# Mutating a nanobody against an alphaproteobacterial membrane protein

The target, a membrane protein from Alphaproteobacteria or possibly one domain of it: MVAHGNQRNKWRREAFIEAYGPGRFTIGDRVINGALLVLPDRWIPLDVAKFDHLDEDILTAIKPLMDGLDILLIGTGASMALIPGYVREWALAAHMSMDPMDSGAAARTFNVLLSEERRVAALLFPV

The starting nanobody: DVQLQASGGGSVQAGGSLRLSCVASQNIYDDFTPGWYRQVPGSQRERVALIIEESPTVAGSVEGRFTISRDNAKNSIYLQMNNLKPEDSAVYYCRAGENDDYWGQGTQVTVSS

A model of the two together, with the target as the first chain:
């Protein structure tokens, strides 16, 4: 039954990434298809699945969620991609230390930083 | 599964307004990313508006003319479309993203000059 899925991902203390694979990530007992923004206490699915389809509308919409955070990891997929200038400018304007890498590395690094209680988010695109 | 039912499309003269509605079969919470998308034949579907938590965003081409909103009590999302132009003519789809993409069946908007 999915009626109570409206409150899915309500585990608000820690949002550890348990697994990743083609097209998906696992957080807690949930499998998420596509790209997502992971915050210390929750995750937010995105409507673009590939890093080269990221756009300024998404960045504008997530900017308020960066308040109180210091580090943004960007998992660009199976391998690290070059970060477009508009993304770098956005991160600077949001006062975030941006760190791009492949998505597996980003997921593992996010978990380490979260366990160290660092103020970190991860923008993850699946492999 | 989440079922989405879109409505409110129709024909209107340029400069007119329409309000699209999308009713979901269950509550759409903040961990959903509801949005409106449009498609003309032969083109890819494009995002028109999106809500991430409390933050609505519209595409630059409709800024100042379109507004997205959500009413959780009615399991609904809306697209208010003002000052419509012929280039806004398309099939409009609502979407609620979560584990999977859930799409409405579409509603036609036709704007005549």

The site includes target strand residues 30–33 and 42–45, a loop containing Asp47 and Asp55, and a helical stretch from Asp57 to Leu65. Numbering is sequential along each chain, not an antibody scheme. All structures and binding effects here are computed, not measured. Each trial modifies the working design, the best one so far.

## Trial 1: D31E, S55F, T57A, V58T

Q: Briefly: what do D31E, S55F, T57A and V58T do to predicted binding?

A: They improve it, and all are carried forward. In CDR2, Ser55 hydrogen-bonds to the target's Ala61 backbone, whereas Phe55 covers nonpolar Ala61, Pro64 and Leu65. Ala57 keeps threonine's contacts with target Asp57 and Ala61 and adds Thr60. Positions 31 (CDR1) and 58 (CDR2) remain peripheral. The binder also shifts, and no single mutation can take the credit.

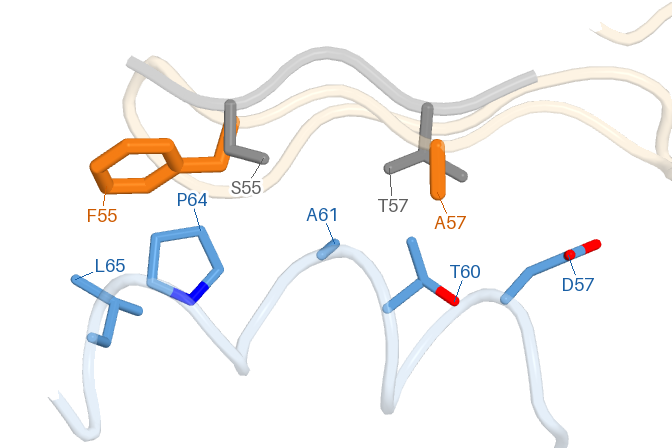
T57A and S55F beside target Asp57, Thr60, Ala61, Pro64 and Leu65, with old side chains gray, new ones orange and target residues blue. These views use one predicted model apiece and draw its polar contacts as dashes; the discussion ignores those that don't recur across predictions.

## Trial 2: L50V, E53F, F55Y, A57S

Q: Do L50V, E53F, F55Y and A57S improve binding to the target?

A: No, predicted binding is far worse. These CDR2 mutations remove Glu53's salt-bridge partnership with target Arg42 and shorten Leu50, which rests on target Asp57 and Ile58. The variant cannot be placed reliably, so its contacts are unknown.

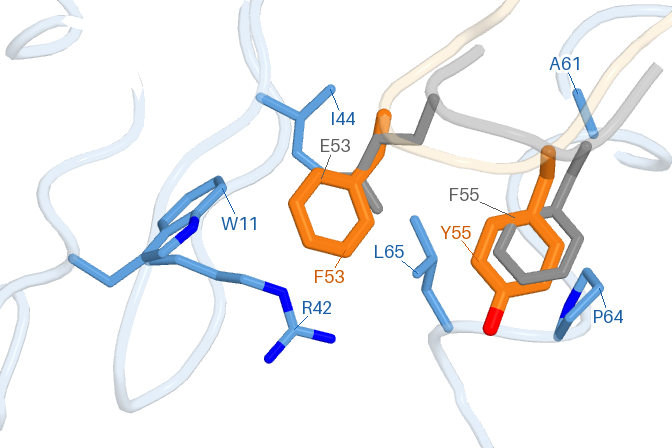
E53F and F55Y near target Arg42, Ile44, Ala61, Pro64 and Leu65.

## Trial 3: E31T, L50S, E53D, F55N

Q: Do E31T, L50S, E53D and F55N raise, lower or preserve binding?

A: They roughly preserve it in the prediction, and are not kept. Asp53 maintains the bridge to target Arg42. Ser50 exchanges leucine's packing for a hydrogen bond to target Asp47, Asn55 bonds to the Ala61 backbone, and Thr31 stays peripheral. Polar contacts may offset the lost packing.

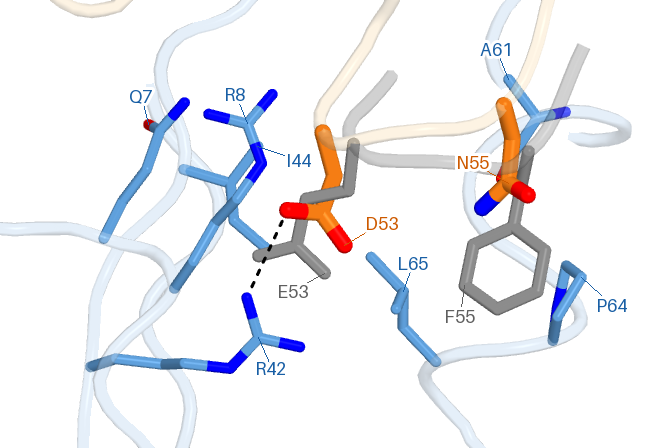
E53D and F55N near target Arg42, Ile44, Ala61, Pro64 and Leu65.

## Trial 4: F55Y, A57T, E98K

Q: What would you expect F55Y, A57T and E98K to do to binding strength, if anything?

A: Probably weaken it, so they are dropped. Tyr55 covers the same patch as phenylalanine, but Thr57 loses target Thr60 and Ala61. In CDR3, Glu98 lies against target Asp47 and Val48, while Lys98 only brushes Asn33. Either loss could contribute.

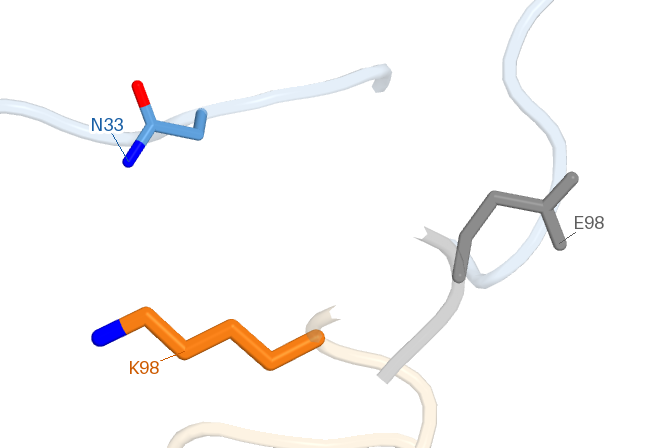
E98K near target Asn33, with the old binder laid onto the new pose.

## Trial 5: E98Y

Q: Is this binder improved by E98Y?

A: It appears so: predicted binding improves, and Tyr98 joins the working design. The side chain leaves target Asp47 and Val48 for Ile32 and Pro45. A ring plausibly suits those nonpolar residues better than an acid suits a spot beside another acid. Binder Glu31 also gains a salt bridge to target Arg30, and binder Asn99 a hydrogen bond to Asn33.

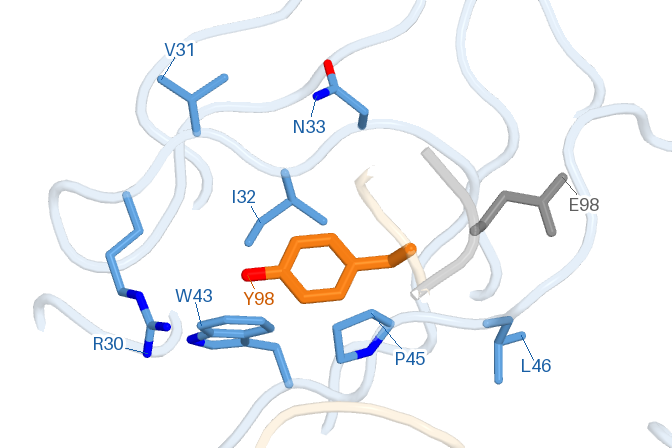
E98Y among target Arg30, Ile32, Trp43 and Pro45, with the old binder laid onto the new pose.

## Trial 6: L50V, E53L, R95Q

Q: Briefly: how do L50V, E53L and R95Q affect predicted binding?

A: They impair it severely and are discarded. No dependable binding arrangement emerges. Besides shortening Leu50, they remove the charges that pair Glu53 with target Arg42 and CDR3's Arg95 with target Asp47, a plausible but unisolated cause.

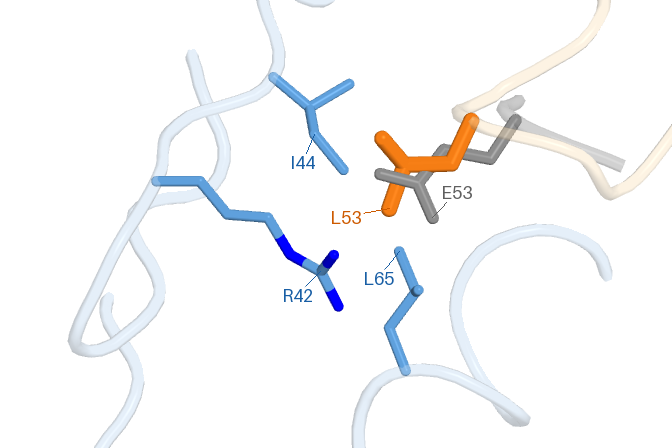
E53L near target Arg42, Ile44 and Leu65.

## Trial 7: A57F

Q: Does A57F improve binding to the target?

A: No, it worsens predicted binding, so alanine stays. Phe57 touches target Asp57 and Thr60, as alanine does, and adds Ala61. However, binder Arg47 and Leu50 lose their hold on target Asp57, suggesting that the ring crowds this part of the helix.

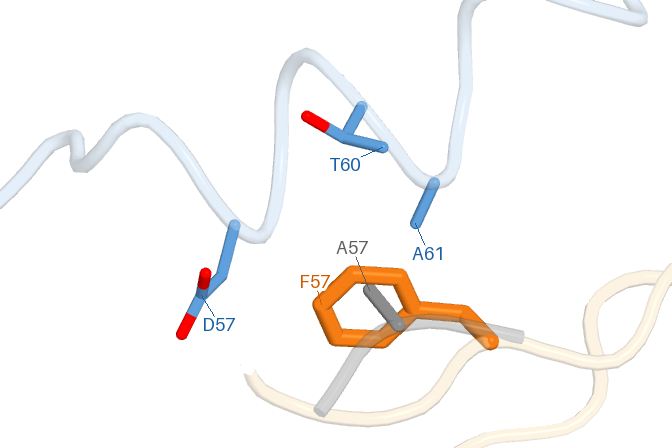
A57F beside target Asp57, Thr60 and Ala61.

## Trial 8: T33S, L50T, G97A, N99H

Q: Do T33S, L50T, G97A and N99H raise, lower or preserve binding?

A: They lower it sharply in the prediction, and none is kept. CDR1's Ser33 retains the hydrogen bond to the target's Pro45 backbone. In CDR3, His99 bonds to target Val31 and Asn33, and Ala97, like glycine, makes little contact. Thr50 loses leucine's helix contacts, the binder shifts, and its Arg95 no longer bridges to target Asp47. The blame cannot be apportioned.

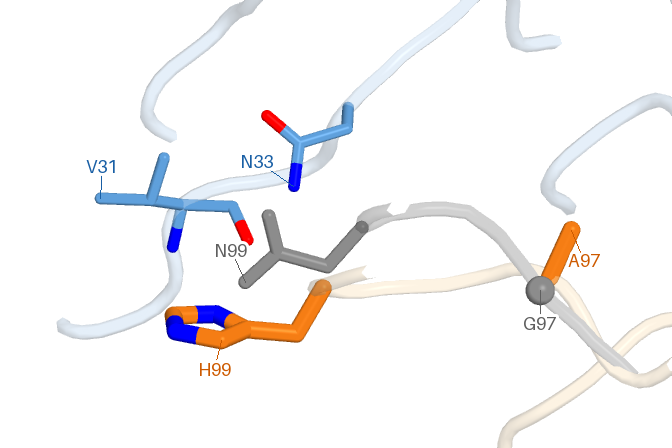
N99H and G97A with target Val31 and Asn33, the old binder laid onto the new pose.

## Trial 9: P56R

Q: What would you expect P56R to do to binding strength, if anything?

A: Probably weaken it greatly, so proline stays. Pro56 merely grazes target Ala61 and Arg56 finds no consistent partner, so contacts do not explain the drop. Proline's rigidity may hold CDR2 in shape.

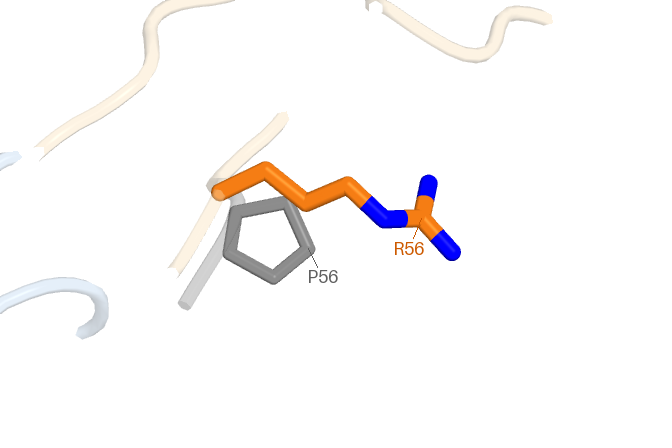
P56R, with no target residue close enough to draw.

## Trial 10: F55S

Q: Is this binder improved by F55S?

A: It appears not; predicted binding hardly changes, and Phe55 remains. Serine gives up target Pro64 and Leu65 but restores the hydrogen bond to the Ala61 backbone. The two ways of meeting the helix seem comparable here.

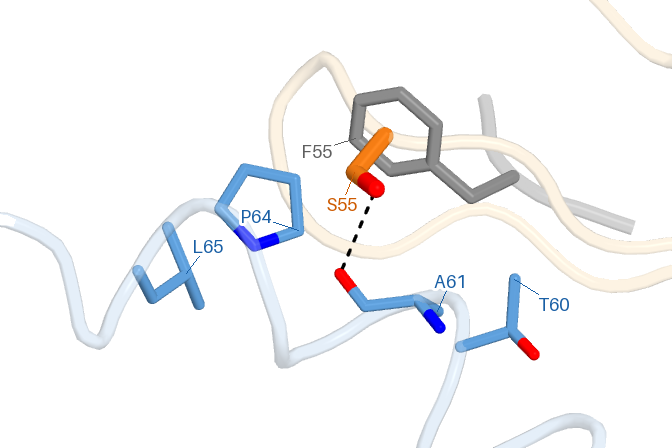
F55S beside target Thr60, Ala61, Pro64 and Leu65.

## Trial 11: L50F

Q: Briefly: what does L50F do to predicted binding?

A: It impairs it, so leucine stays. Phe50 keeps target Asp57 and Ile58 and reaches Ala61, but binder Ala57 loses helix contacts and binder Arg47 loses its bridge to Asp57. As in trial 7, added bulk seems to displace neighbors.

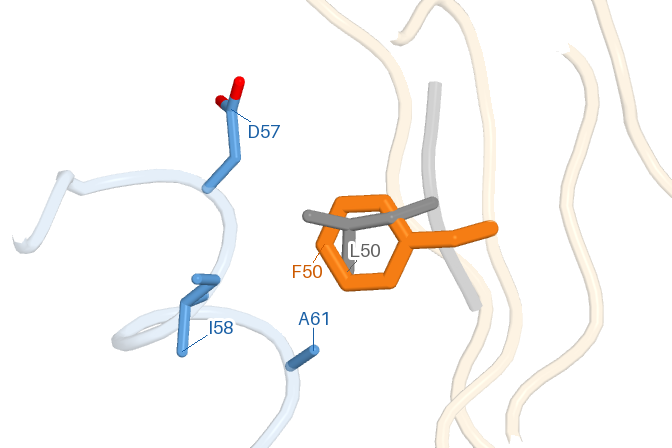
L50F beside target Asp57, Ile58 and Ala61.

## Trial 12: E31D

Q: Does E31D improve binding to the target?

A: No, it is predicted to be roughly neutral, and Glu31 remains. The shorter acid loses the salt bridge to target Arg30 and only skims Pro45, so that bridge seems to contribute little.

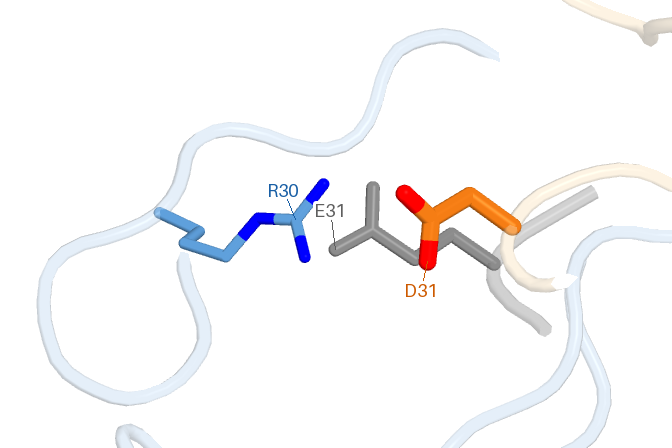
E31D near target Arg30.

## Trial 13: E53M

Q: Does E53M raise, lower or preserve binding?

A: It lowers predicted binding and is dropped. Methionine nestles against target Arg42, Ile44 and Leu65 but cannot form glutamate's salt bridge, and binder Thr33 loses its bond to target Pro45. Packing apparently cannot replace the charge, consistent with trials 2, 3 and 6.

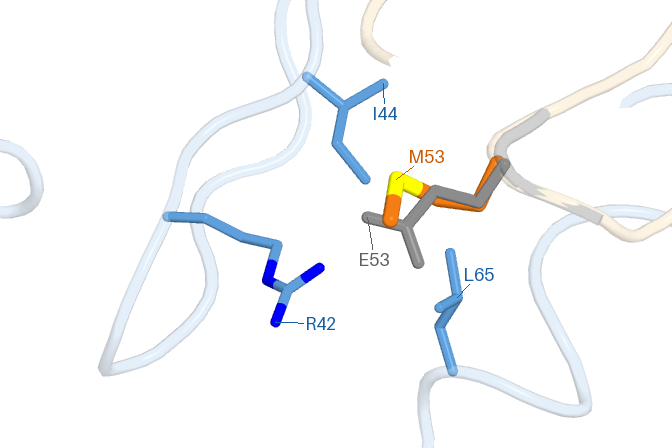
E53M beside target Arg42, Ile44 and Leu65.

## Trial 14: G97T

Q: What would you expect G97T to do to binding strength, if anything?

A: Probably strengthen it, and Thr97 is carried forward. Glycine scarcely reaches target Asp47, whereas threonine rests against it. Binder Arg47 gains a salt bridge to that aspartate, and binder Arg95 a hydrogen bond to its backbone. Threonine may help seat CDR3 on this loop, although binder Tyr98 loses contact with target Pro45.

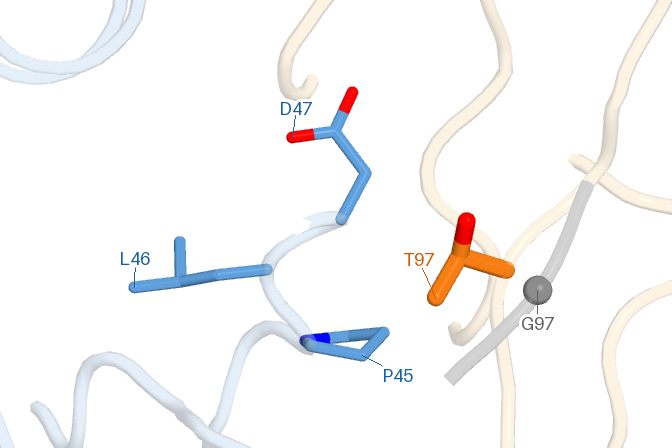
G97T beside target Pro45, Leu46 and Asp47.

## Trial 15: Y29N, N99I, D100N

Q: Is this binder improved by Y29N, N99I and D100N?

A: It appears so: predicted binding improves, and all three are kept. Asn99 hydrogen-bonds to the target's Val31–Asn33 strand and touches Ile32. Ile99 bonds to Asn33 through its backbone while its side chain covers nonpolar Val31, Ile32 and Trp43. Asn100 adds a hydrogen bond to target Asn33 that aspartate lacks. CDR1 position 29 has no lasting contact either way, so the CDR3 pair is the likelier, though untested, source.

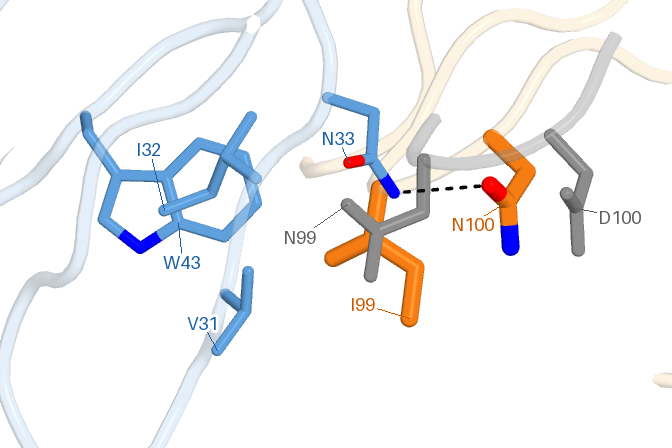
N99I and D100N beside target Val31, Ile32, Asn33 and Trp43.

## Trial 16: T58Y

Q: Briefly: what does T58Y do to predicted binding?

A: Essentially nothing, so Thr58 stays. Both side chains only brush target Asp57, leaving the larger ring little to contribute.

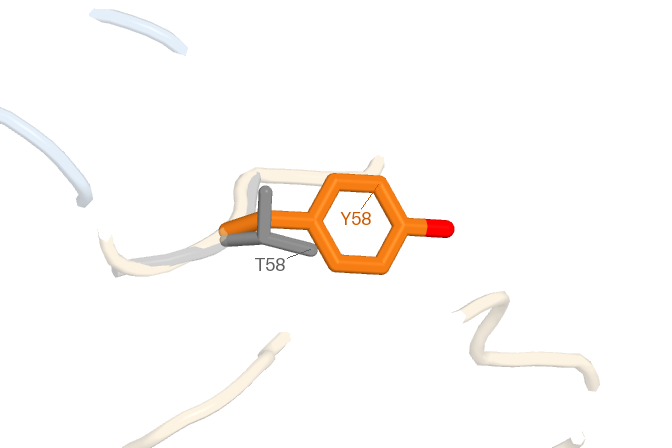
T58Y, with no target residue close enough to draw.

## The final design

The best design comes from trial 15 and carries Y29N, D31E, S55F, T57A, V58T, G97T, E98Y, N99I and D100N. It is predicted to bind far better than the start, with a confidently modelled interface.

Final sequence: DVQLQASGGGSVQAGGSLRLSCVASQNINDEFTPGWYRQVPGSQRERVALIIEEFPATAGSVEGRFTISRDNAKNSIYLQMNNLKPEDSAVYYCRATYINDYWGQGTQVTVSS

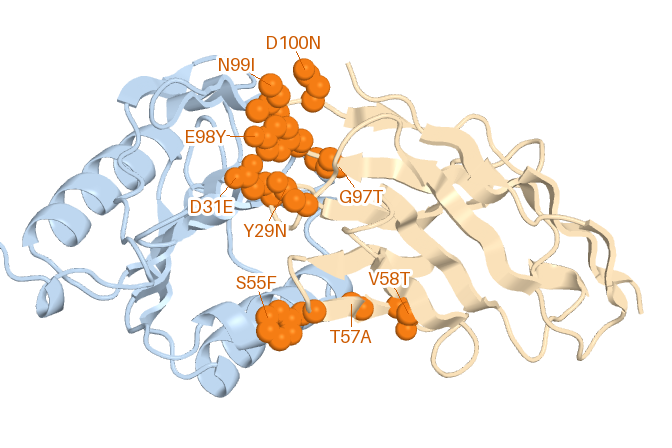
The final complex, target pale blue and binder pale orange, with side chains that differ from the start as orange spheres.

## What this target wants

The predictions favor complementary charges: an acid at binder position 53 for target Arg42, and framework Arg47 facing target Asp47, Asp55 and Asp57. Binder Tyr37 and Arg95 also hydrogen-bond to target Asp47, and binder Thr33 to the Pro45 backbone.

Along the helix, they favor modest side chains, with Leu50 and Ala57 beside the binder's nonpolar Ile52, and proline at 56. Position 55 accepts either phenylalanine's packing or serine's hydrogen bond. In CDR3, they favor Thr97 against target Pro45, Tyr98 reaching Arg30 and Trp43, and Ile99 with Asn100 along the Val31–Asn33 strand.

They argue against a nonpolar residue at binder position 53, phenylalanine at 50 or 57, and arginine at 56. Valine or threonine at 50 is suspect too, though only tried alongside other mutations.